The target is a bacterial YDG domain-containing protein.

Target sequence: MHNVKRFPLSLKNLKPNDLLPWHLVKEVHKVRHGIYQKKGKLISLLTDFGEISPCYPDKKGDKGEVIFYTGAGRRGNQKLDCFNQALLNAIKSGHAVPLFRKIRIGCWQFLGFWRVVDGRYVFDENQNRMIWQFKLVKVDNPF

Starting minibinder sequence: MSDIYRAEINMNVAKDSVESVARKAREAIEEAGRAGAKRIEIKLPVKLPNGDVIAVTLQLPVGKPEQRVSALEHVAARASSLKEALGQ

Co-folded model of the target and the binder:
Amino acid sequence: MHNVKRFPLSLKNLKPNDLLPWHLVKEVHKVRHGIYQKKGKLISLLTDFGEISPCYPDKKGDKGEVIFYTGAGRRGNQKLDCFNQALLNAIKSGHAVPLFRKIRIGCWQFLGFWRVVDGRYVFDENQNRMIWQFKLVKVDNPF
Amino acid sequence: MSDIYRAEINMNVAKDSVESVARKAREAIEEAGRAGAKRIEIKLPVKLPNGDVIAVTLQLPVGKPEQRVSALEHVAARASSLKEALGQ
Repeated sequence: MHNVKRFPLSLKNLKPNDLLPWHLVKEVHKVRHGIYQKKGKLISLLTDFGEISPCYPDKKGDKGEVIFYTGAGRRGNQKLDCFNQALLNAIKSGHAVPLFRKIRIGCWQFLGFWRVVDGRYVFDENQNRMIWQFKLVKVDNPF
Repeated sequence: MSDIYRAEINMNVAKDSVESVARKAREAIEEAGRAGAKRIEIKLPVKLPNGDVIAVTLQLPVGKPEQRVSALEHVAARASSLKEALGQ
């Protein structure tokens, strides 16, 4: 089914849906926060599709070619903080980033490379708050 | 008319005040209310000092009067934070 990688992580050697332990994911995604950025440049993303953190109800769309990714901010109306700014900046730069999904403790799924193409600030009725929603589109050949 | 009223408001972070963006938003929100819309979708192209444009979309409930007041407050707050973050 899915293979678990046991060697040092190389993004060029990963295939979509490969399974990874956290110690390999963190060679790329070097923070515990779901959004990794440096000096305003988005580097990588984590998601659980709201299964563990329901305050971040990331959603799949369009046959798995689109993901609606929730911005940073656990409670209250989300702001334009450094994490959300990095996502917004990525719309202009157009660069792709790796996305990893938490399946369970210690088990992460590589979802491939994604580009941020749109940013929306929308009311989430389920949480009764404003959230950032970023549209991600899949990039098949980032290299 | 429809459930979503659509508007576009341009914002130049170097030239436009938050108040001027908020005034245009108030007009659009009031029109959405008169049209019976439940939501407003505001496309907000933001022109940066270097000439680049980042398009941001705001989608807000407006079906009730209190929602229209809150929607205006959200647009003003968002314009303020975009001006602060991107006006450098």

All structures and effects described here are computed predictions, not experimental measurements.

The first step swaps Leu58 to Tyr in strand 3 of the binder, and predicted affinity falls sharply relative to the starting design. The leucine rests against target Tyr121, whereas the variant cannot be placed on the target with confidence. A larger ring with a polar hydroxyl probably does not fit the space that suits leucine. The starting design remains the current lead.

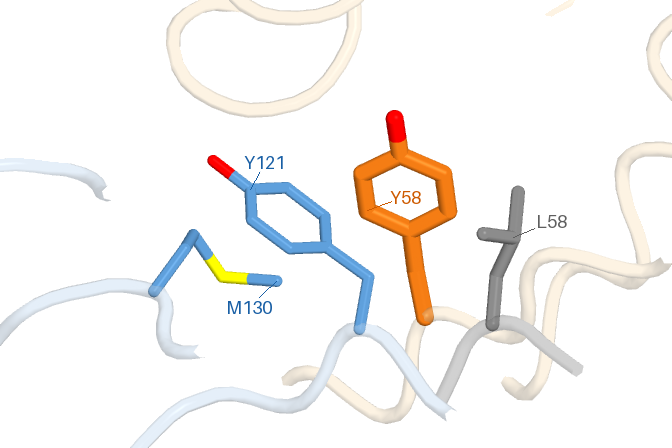
Binder Leu58 to Tyr, with the old side chain in gray, the new one in orange, and target Tyr121 and Met130 in blue. Each close-up shows one of several predicted models, with close polar atoms joined by dashes; the discussion ignores those that don't recur across predictions.

Swapping the neighboring Gln59 to Tyr is predicted to be severely damaging. The glutamine touches target Val122, and its backbone hydrogen-bonds to the backbone of target Tyr121 and Phe123, pairing strand 3 with a target strand. No reliable binding mode emerges with tyrosine. Its backbone could in principle make the same bonds, so the bulky ring is the likelier problem.

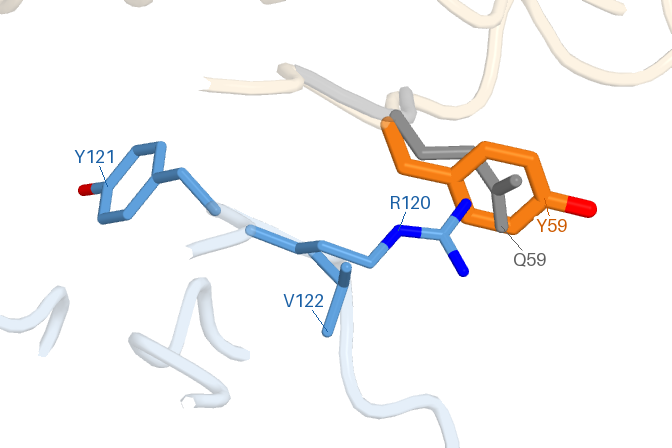
Binder Gln59 to Tyr, shown with target Arg120, Tyr121 and Val122.

In binder strand 2, Glu41 to Gln is inferior by the score. Glutamate forms a salt bridge with target Arg120, which glutamine only grazes. Because the two side chains are nearly the same size, the comparison suggests that the negative charge is what matters. Glu41 stays.

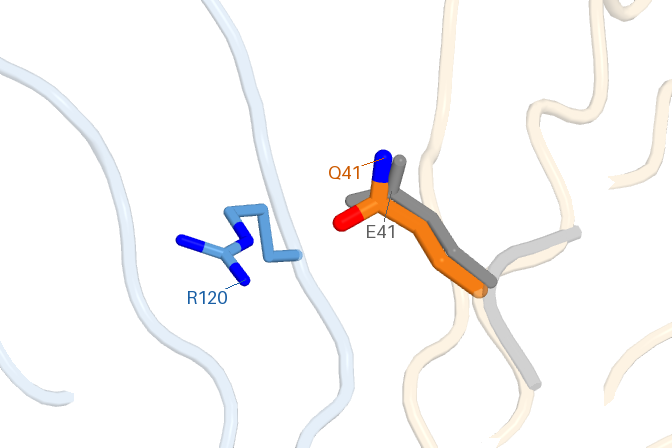
Binder Glu41 to Gln, beside target Arg120.

The next step changes Leu60 to Tyr in strand 3, and predicted affinity falls a long way. Leucine makes a nonpolar contact with target Met130, but the placement of the tyrosine variant is uncertain. As at binder position 58, a moderately sized aliphatic side chain seems to fit where a long, rigid ring does not.

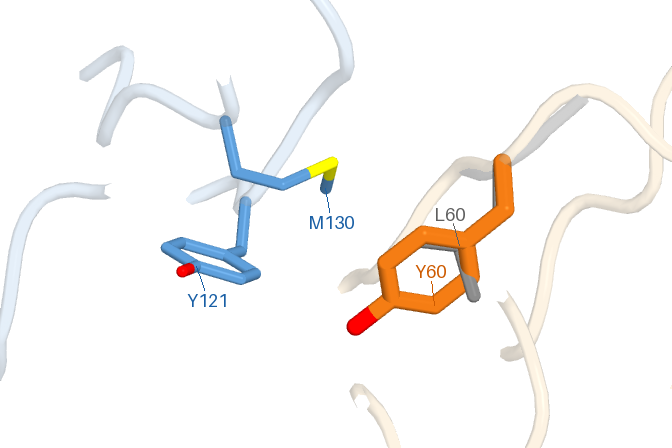
Binder Leu60 to Tyr, with the variant overlaid on the earlier design's pose near target Tyr121 and Met130.

Ile54 to Pro, toward the other end of binder strand 3, is far inferior by the score. Isoleucine lies against Leu88 in a target helix, and with proline there is no trustworthy model of the complex. Proline restricts the backbone and lacks an amide hydrogen, so it may distort the strand as well as remove a hydrophobic contact.

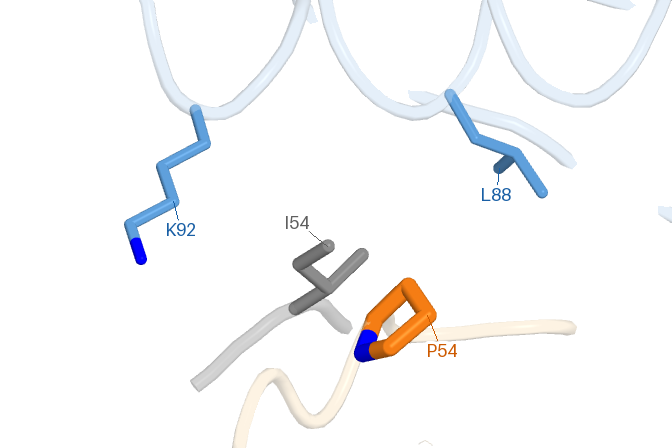
Binder Ile54 to Pro, near target Leu88 and Lys92.

Gln59 to Glu in strand 3 is combined with Ser81 to Gln in helix 2, and predicted affinity rises. Glu59 preserves the strand pairing and the contact with target Val122 while adding a salt bridge to target Arg120. Unlike tyrosine, it keeps the shape of glutamine. Ser81 scarcely reaches target Leu80, but the longer Gln81 lies against that residue and hydrogen-bonds to its backbone. Elsewhere, binder Arg78 loses a hydrogen bond to the backbone of target Gln78. Either swap or both could account for the gain, and the pair is carried forward in the current lead.

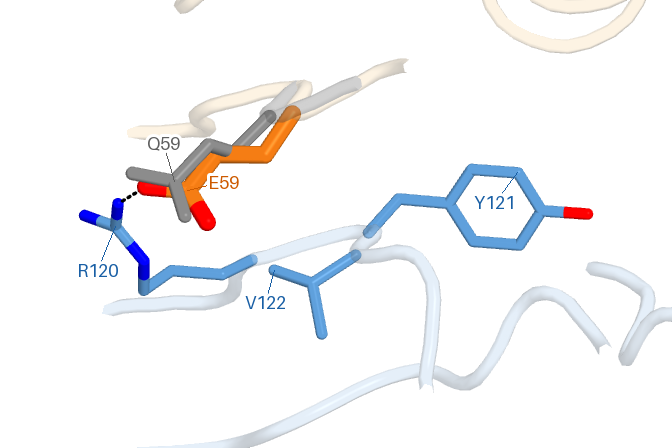
Binder Gln59 to Glu, with target Arg120, Tyr121 and Val122.

Swapping Arg78 to Val in binder helix 2 is predicted to be strongly advantageous. In the current lead, arginine touches target Tyr121 and hydrogen-bonds to it. Valine gives up that bond but sits against both Tyr121 and Trp132 of the target. This aromatic patch appears to suit a compact hydrophobic group better than a long, charged one that is costly to shield from water. The Val78 variant becomes the current lead.

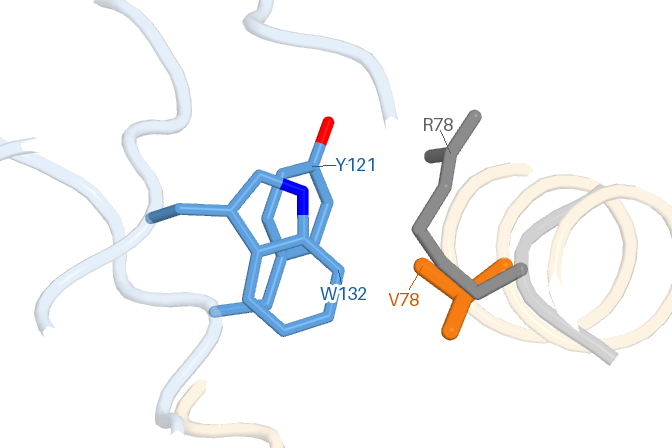
Binder Arg78 to Val, beside target Tyr121 and Trp132.

One turn along the helix, Leu82 to Gly makes predicted affinity fall. The leucine's contact with target Leu80 all but disappears, and binder Ala55 and Thr57 lose their backbone hydrogen bonds to target Gly119. Binder Leu48 moves from target Lys92 to Leu88 and Asn89, and binder Pro49 meets target Gln85, but these contacts do not compensate. Lost hydrophobic contact is a plausible cause, and glycine may also loosen the helix.

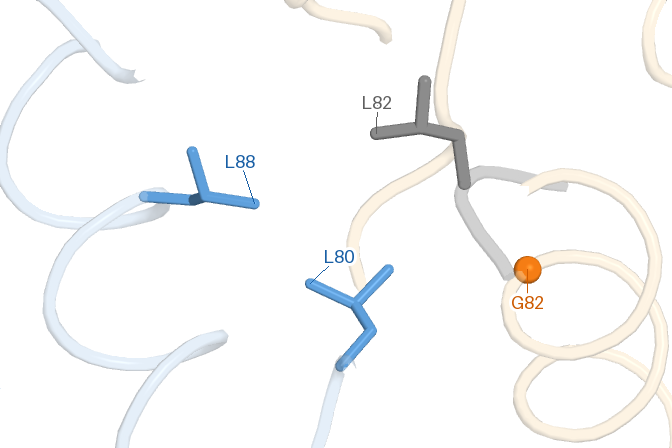
Binder Leu82 to Gly, shown with target Leu80 and Leu88.

Asn50 to Phe in a binder loop, together with Leu82 to Arg, is far inferior by the score. Asn50 only skims target Lys92, and phenylalanine finds no lasting partner. Arg82 retains little of the contact with target Leu80. Binder Ile54 also parts from target Ile91, and the backbone bonds to target Gly119 are lost again. A charge facing target Leu80 may be unfavorable, although this step cannot separate the two swaps. Neither is kept.

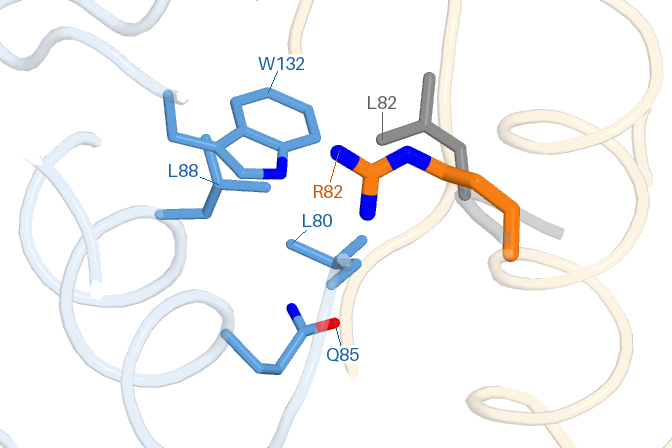
Binder Leu82 to Arg, among target Leu80, Gln85, Leu88 and Trp132.

With Val78 to Ser in binder helix 2, predicted affinity falls steeply. Valine contacts target Tyr121 and Trp132, while serine merely brushes the tyrosine. Binder Ala55 loses its backbone bond to target Gly119, although binder Ala85 gains a contact with target Leu80. Since both arginine and serine fare much worse than valine, the position seems to need nonpolar surface against the rings, which a small size alone does not provide.

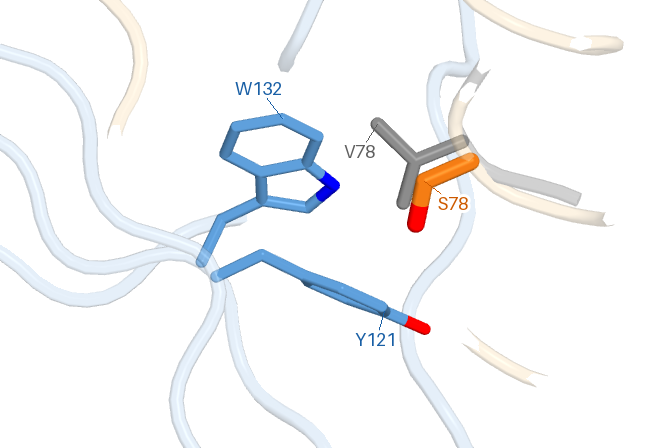
Binder Val78 to Ser, next to target Tyr121 and Trp132.

The strand 3 swap Ile54 to Glu is predicted to be highly damaging. In the current lead, isoleucine nestles against target Ile91 and Lys92, whereas glutamate has only glancing contact with target Leu88, Asn89 and Lys92. Binder Ala55 loses its bond to target Gly119, and binder Val78 comes away from target Trp132. No salt bridge to the nearby lysine replaces these contacts, suggesting that this face of the target helix prefers a hydrophobic partner.

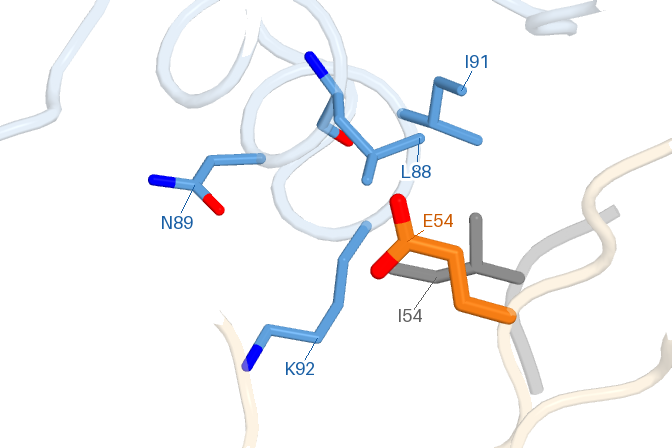
Binder Ile54 to Glu, with target Leu88, Asn89, Ile91 and Lys92.

Ala85 to Arg in binder helix 2 leaves predicted affinity essentially unchanged. Alanine simply touches target Gln85. Arginine hydrogen-bonds to that residue and to the backbone of target Leu80, and lies along target Leu80 and Asp81. Other contacts are traded: binder Asp52 gains a salt bridge to target Lys92, for example, while binder Ala55 loses its bond to target Gly119. A richer set of contacts at one position thus need not improve the whole, and the current lead keeps Ala85.

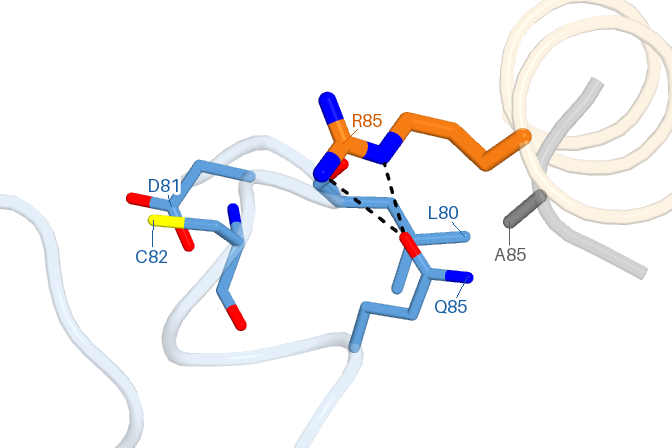
Binder Ala85 to Arg, near target Leu80, Asp81, Cys82 and Gln85.

Changing Ala55 to Ser in binder strand 3 is predicted to be tolerated, with no clear gain or loss. Alanine's backbone bond to target Gly119 gives way to faint contact with target Asp118 and Gly119. That bond therefore appears dispensable, and its loss alone is unlikely to explain the declines in earlier steps. The swap is not carried forward.

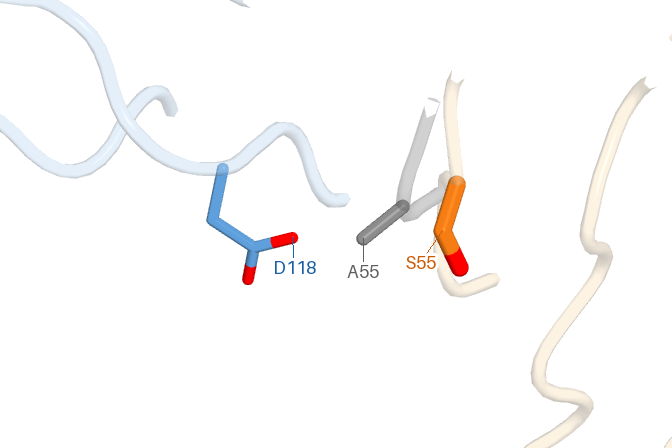
Binder Ala55 to Ser, beside target Asp118.

Ile54 to Glu returns alongside Leu86 to Lys in helix 2, and predicted affinity falls markedly. Glu54 again fails to replace the isoleucine's contacts, hardly reaching target Asn89 and Lys92. Binder position 86 exchanges a contact with target Leu88 for one with Gln85 and a hydrogen bond to Asn89. Binder Asp52 gains a salt bridge to target Lys92, but backbone bonds to target Gly119 and Phe123 are lost. Glu54 was very damaging alone and could explain the result, and Lys86 does not rescue it.

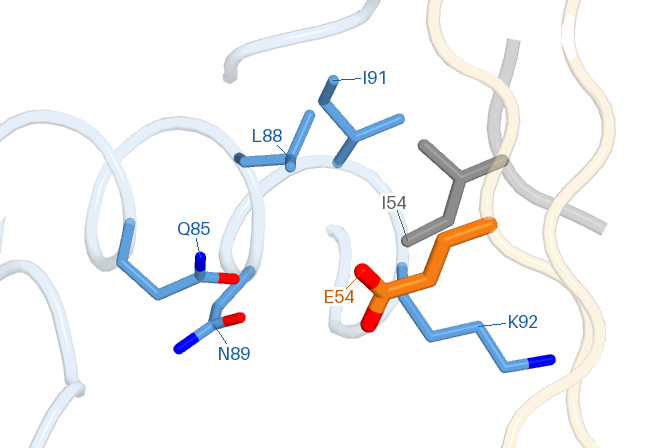
Binder Ile54 to Glu, shown with target Gln85, Leu88, Asn89, Ile91 and Lys92.

Leu86 to Tyr in binder helix 2 is superior by the score. Where leucine touches target Leu88, tyrosine lies against target Asn89 and hydrogen-bonds to it. Binder Val56 takes up contact with target Leu88, while binder Leu48 and Ile54 leave target Lys92, and Ile54 also leaves target Ile91. Tyrosine may suit this more polar part of the target helix because it offers both a broad surface and a hydroxyl. Tyr86 joins the current lead.

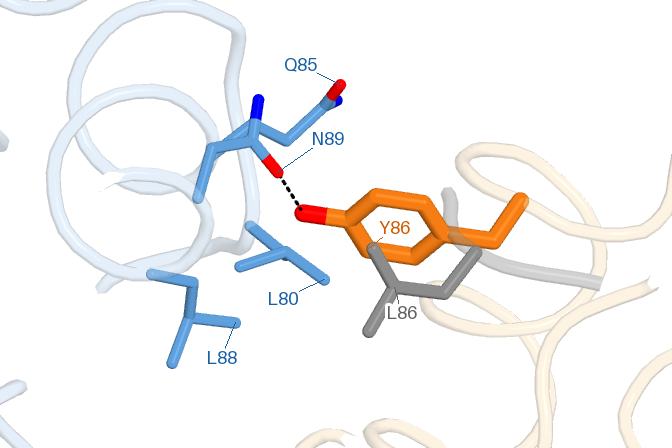
Binder Leu86 to Tyr, among target Leu80, Gln85, Leu88 and Asn89.

In the same helix, Leu82 to Lys is predicted to be very damaging. Lysine makes no steady replacement for the contact with target Leu80, and the binder shifts on the target. Binder His74 now meets target Asn77 and Tyr121, but binder Val56 loses target Leu88 and binder Thr57 loses its backbone bond to target Gly119. Together with the glycine and arginine variants, this suggests that hydrophobic Leu82 helps hold the helix in place.

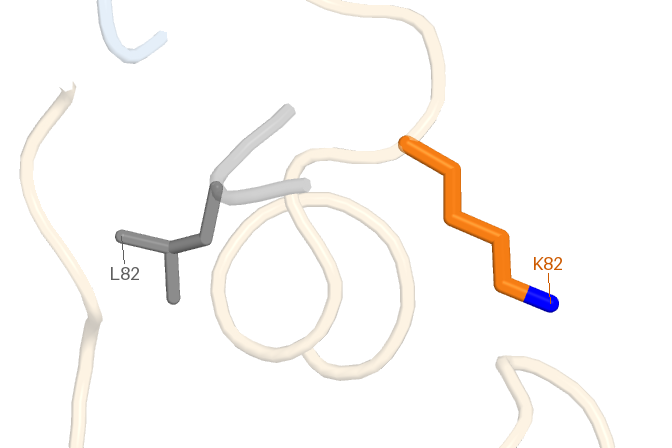
Binder Leu82 to Lys, with the earlier binder overlaid on the variant's pose.

The paired strand 3 swaps Asp52 to Glu and Val53 to Glu are level with the current lead by the score. Asp52 leans on target Lys92, which Glu52 touches only lightly. Val53 has marginal contact with the same lysine, and Glu53 has no persistent partner. The added negative charge yields no salt bridge, and both positions seem peripheral. The current lead is unchanged.

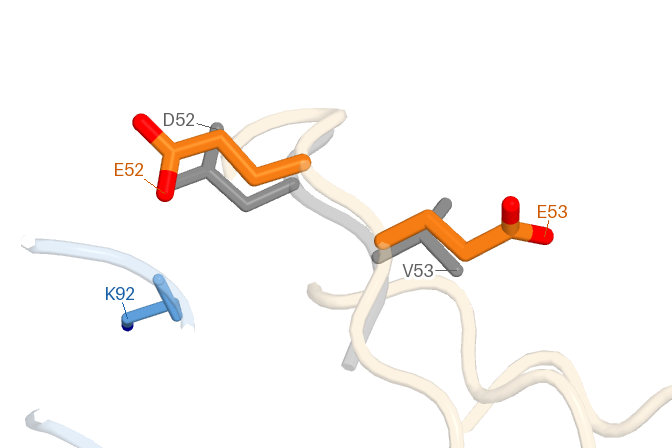
Binder Asp52 to Glu and Val53 to Glu, near target Lys92.

When Arg39 to Thr in strand 2 accompanies Gln81 to Arg in helix 2, predicted affinity falls. The short, neutral threonine loses the salt bridge to target Glu125. Arg81 still touches target Leu80, but lacks the glutamine's hydrogen bond to that backbone and its contact with target Lys79. Each swap removes a polar interaction, so the decline cannot be assigned to either alone. Both are dropped.

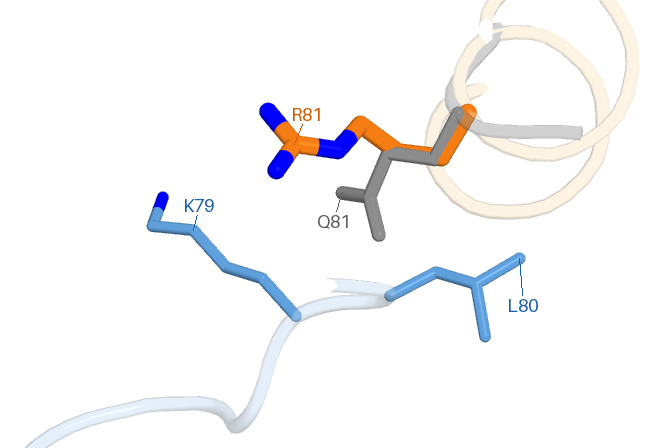
Binder Gln81 to Arg, beside target Lys79 and Leu80.

The best design overall carries Gln59 to Glu, Arg78 to Val, Ser81 to Gln and Leu86 to Tyr. Its interface is modelled with confidence, and its predicted affinity is far above that of the starting design.

Final sequence: MSDIYRAEINMNVAKDSVESVARKAREAIEEAGRAGAKRIEIKLPVKLPNGDVIAVTLELPVGKPEQRVSALEHVAAVASQLKEAYGQ

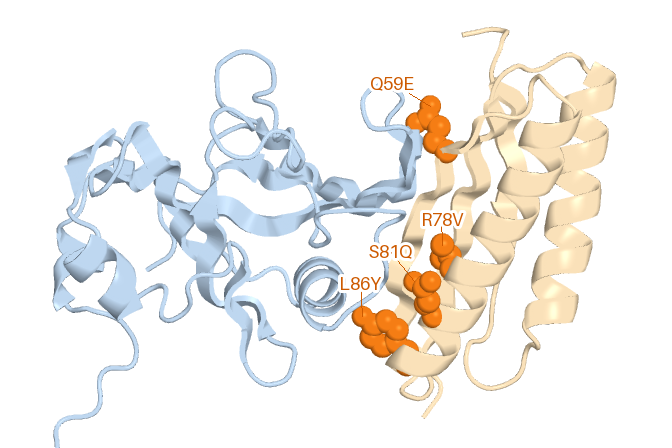
The final complex, with the target in pale blue, the binder in pale orange, and side chains that differ from the start as orange spheres.

For this target, the predictions favor a binder strand that pairs through the backbone of positions 57 and 59 with the target strand around Tyr121, flanked by aliphatic side chains. Binder Ile54 and Val56 meet target Leu88, binder Leu58 and Val78 meet target Tyr121, binder Leu60 meets target Met130, and binder Leu82 meets target Leu80. A compact hydrophobic residue at position 78 gives the largest predicted gain.

Around this core, the predictions favor matched polar groups: Glu41 facing target Arg120, and Tyr86 reaching target Asn89. They also support binder Glu59 by target Arg120, binder Arg39 by target Glu125 and binder Gln81 at the backbone of target Leu80, although that evidence comes from paired swaps. Binder positions 52, 53, 55 and 85 accept the swaps tried without benefit. The choices predicted to be best avoided are tyrosine at 58, 59 or 60, proline or glutamate at 54, arginine or serine at 78, glycine or a positive charge at 82, and loss of the negative charge at 41.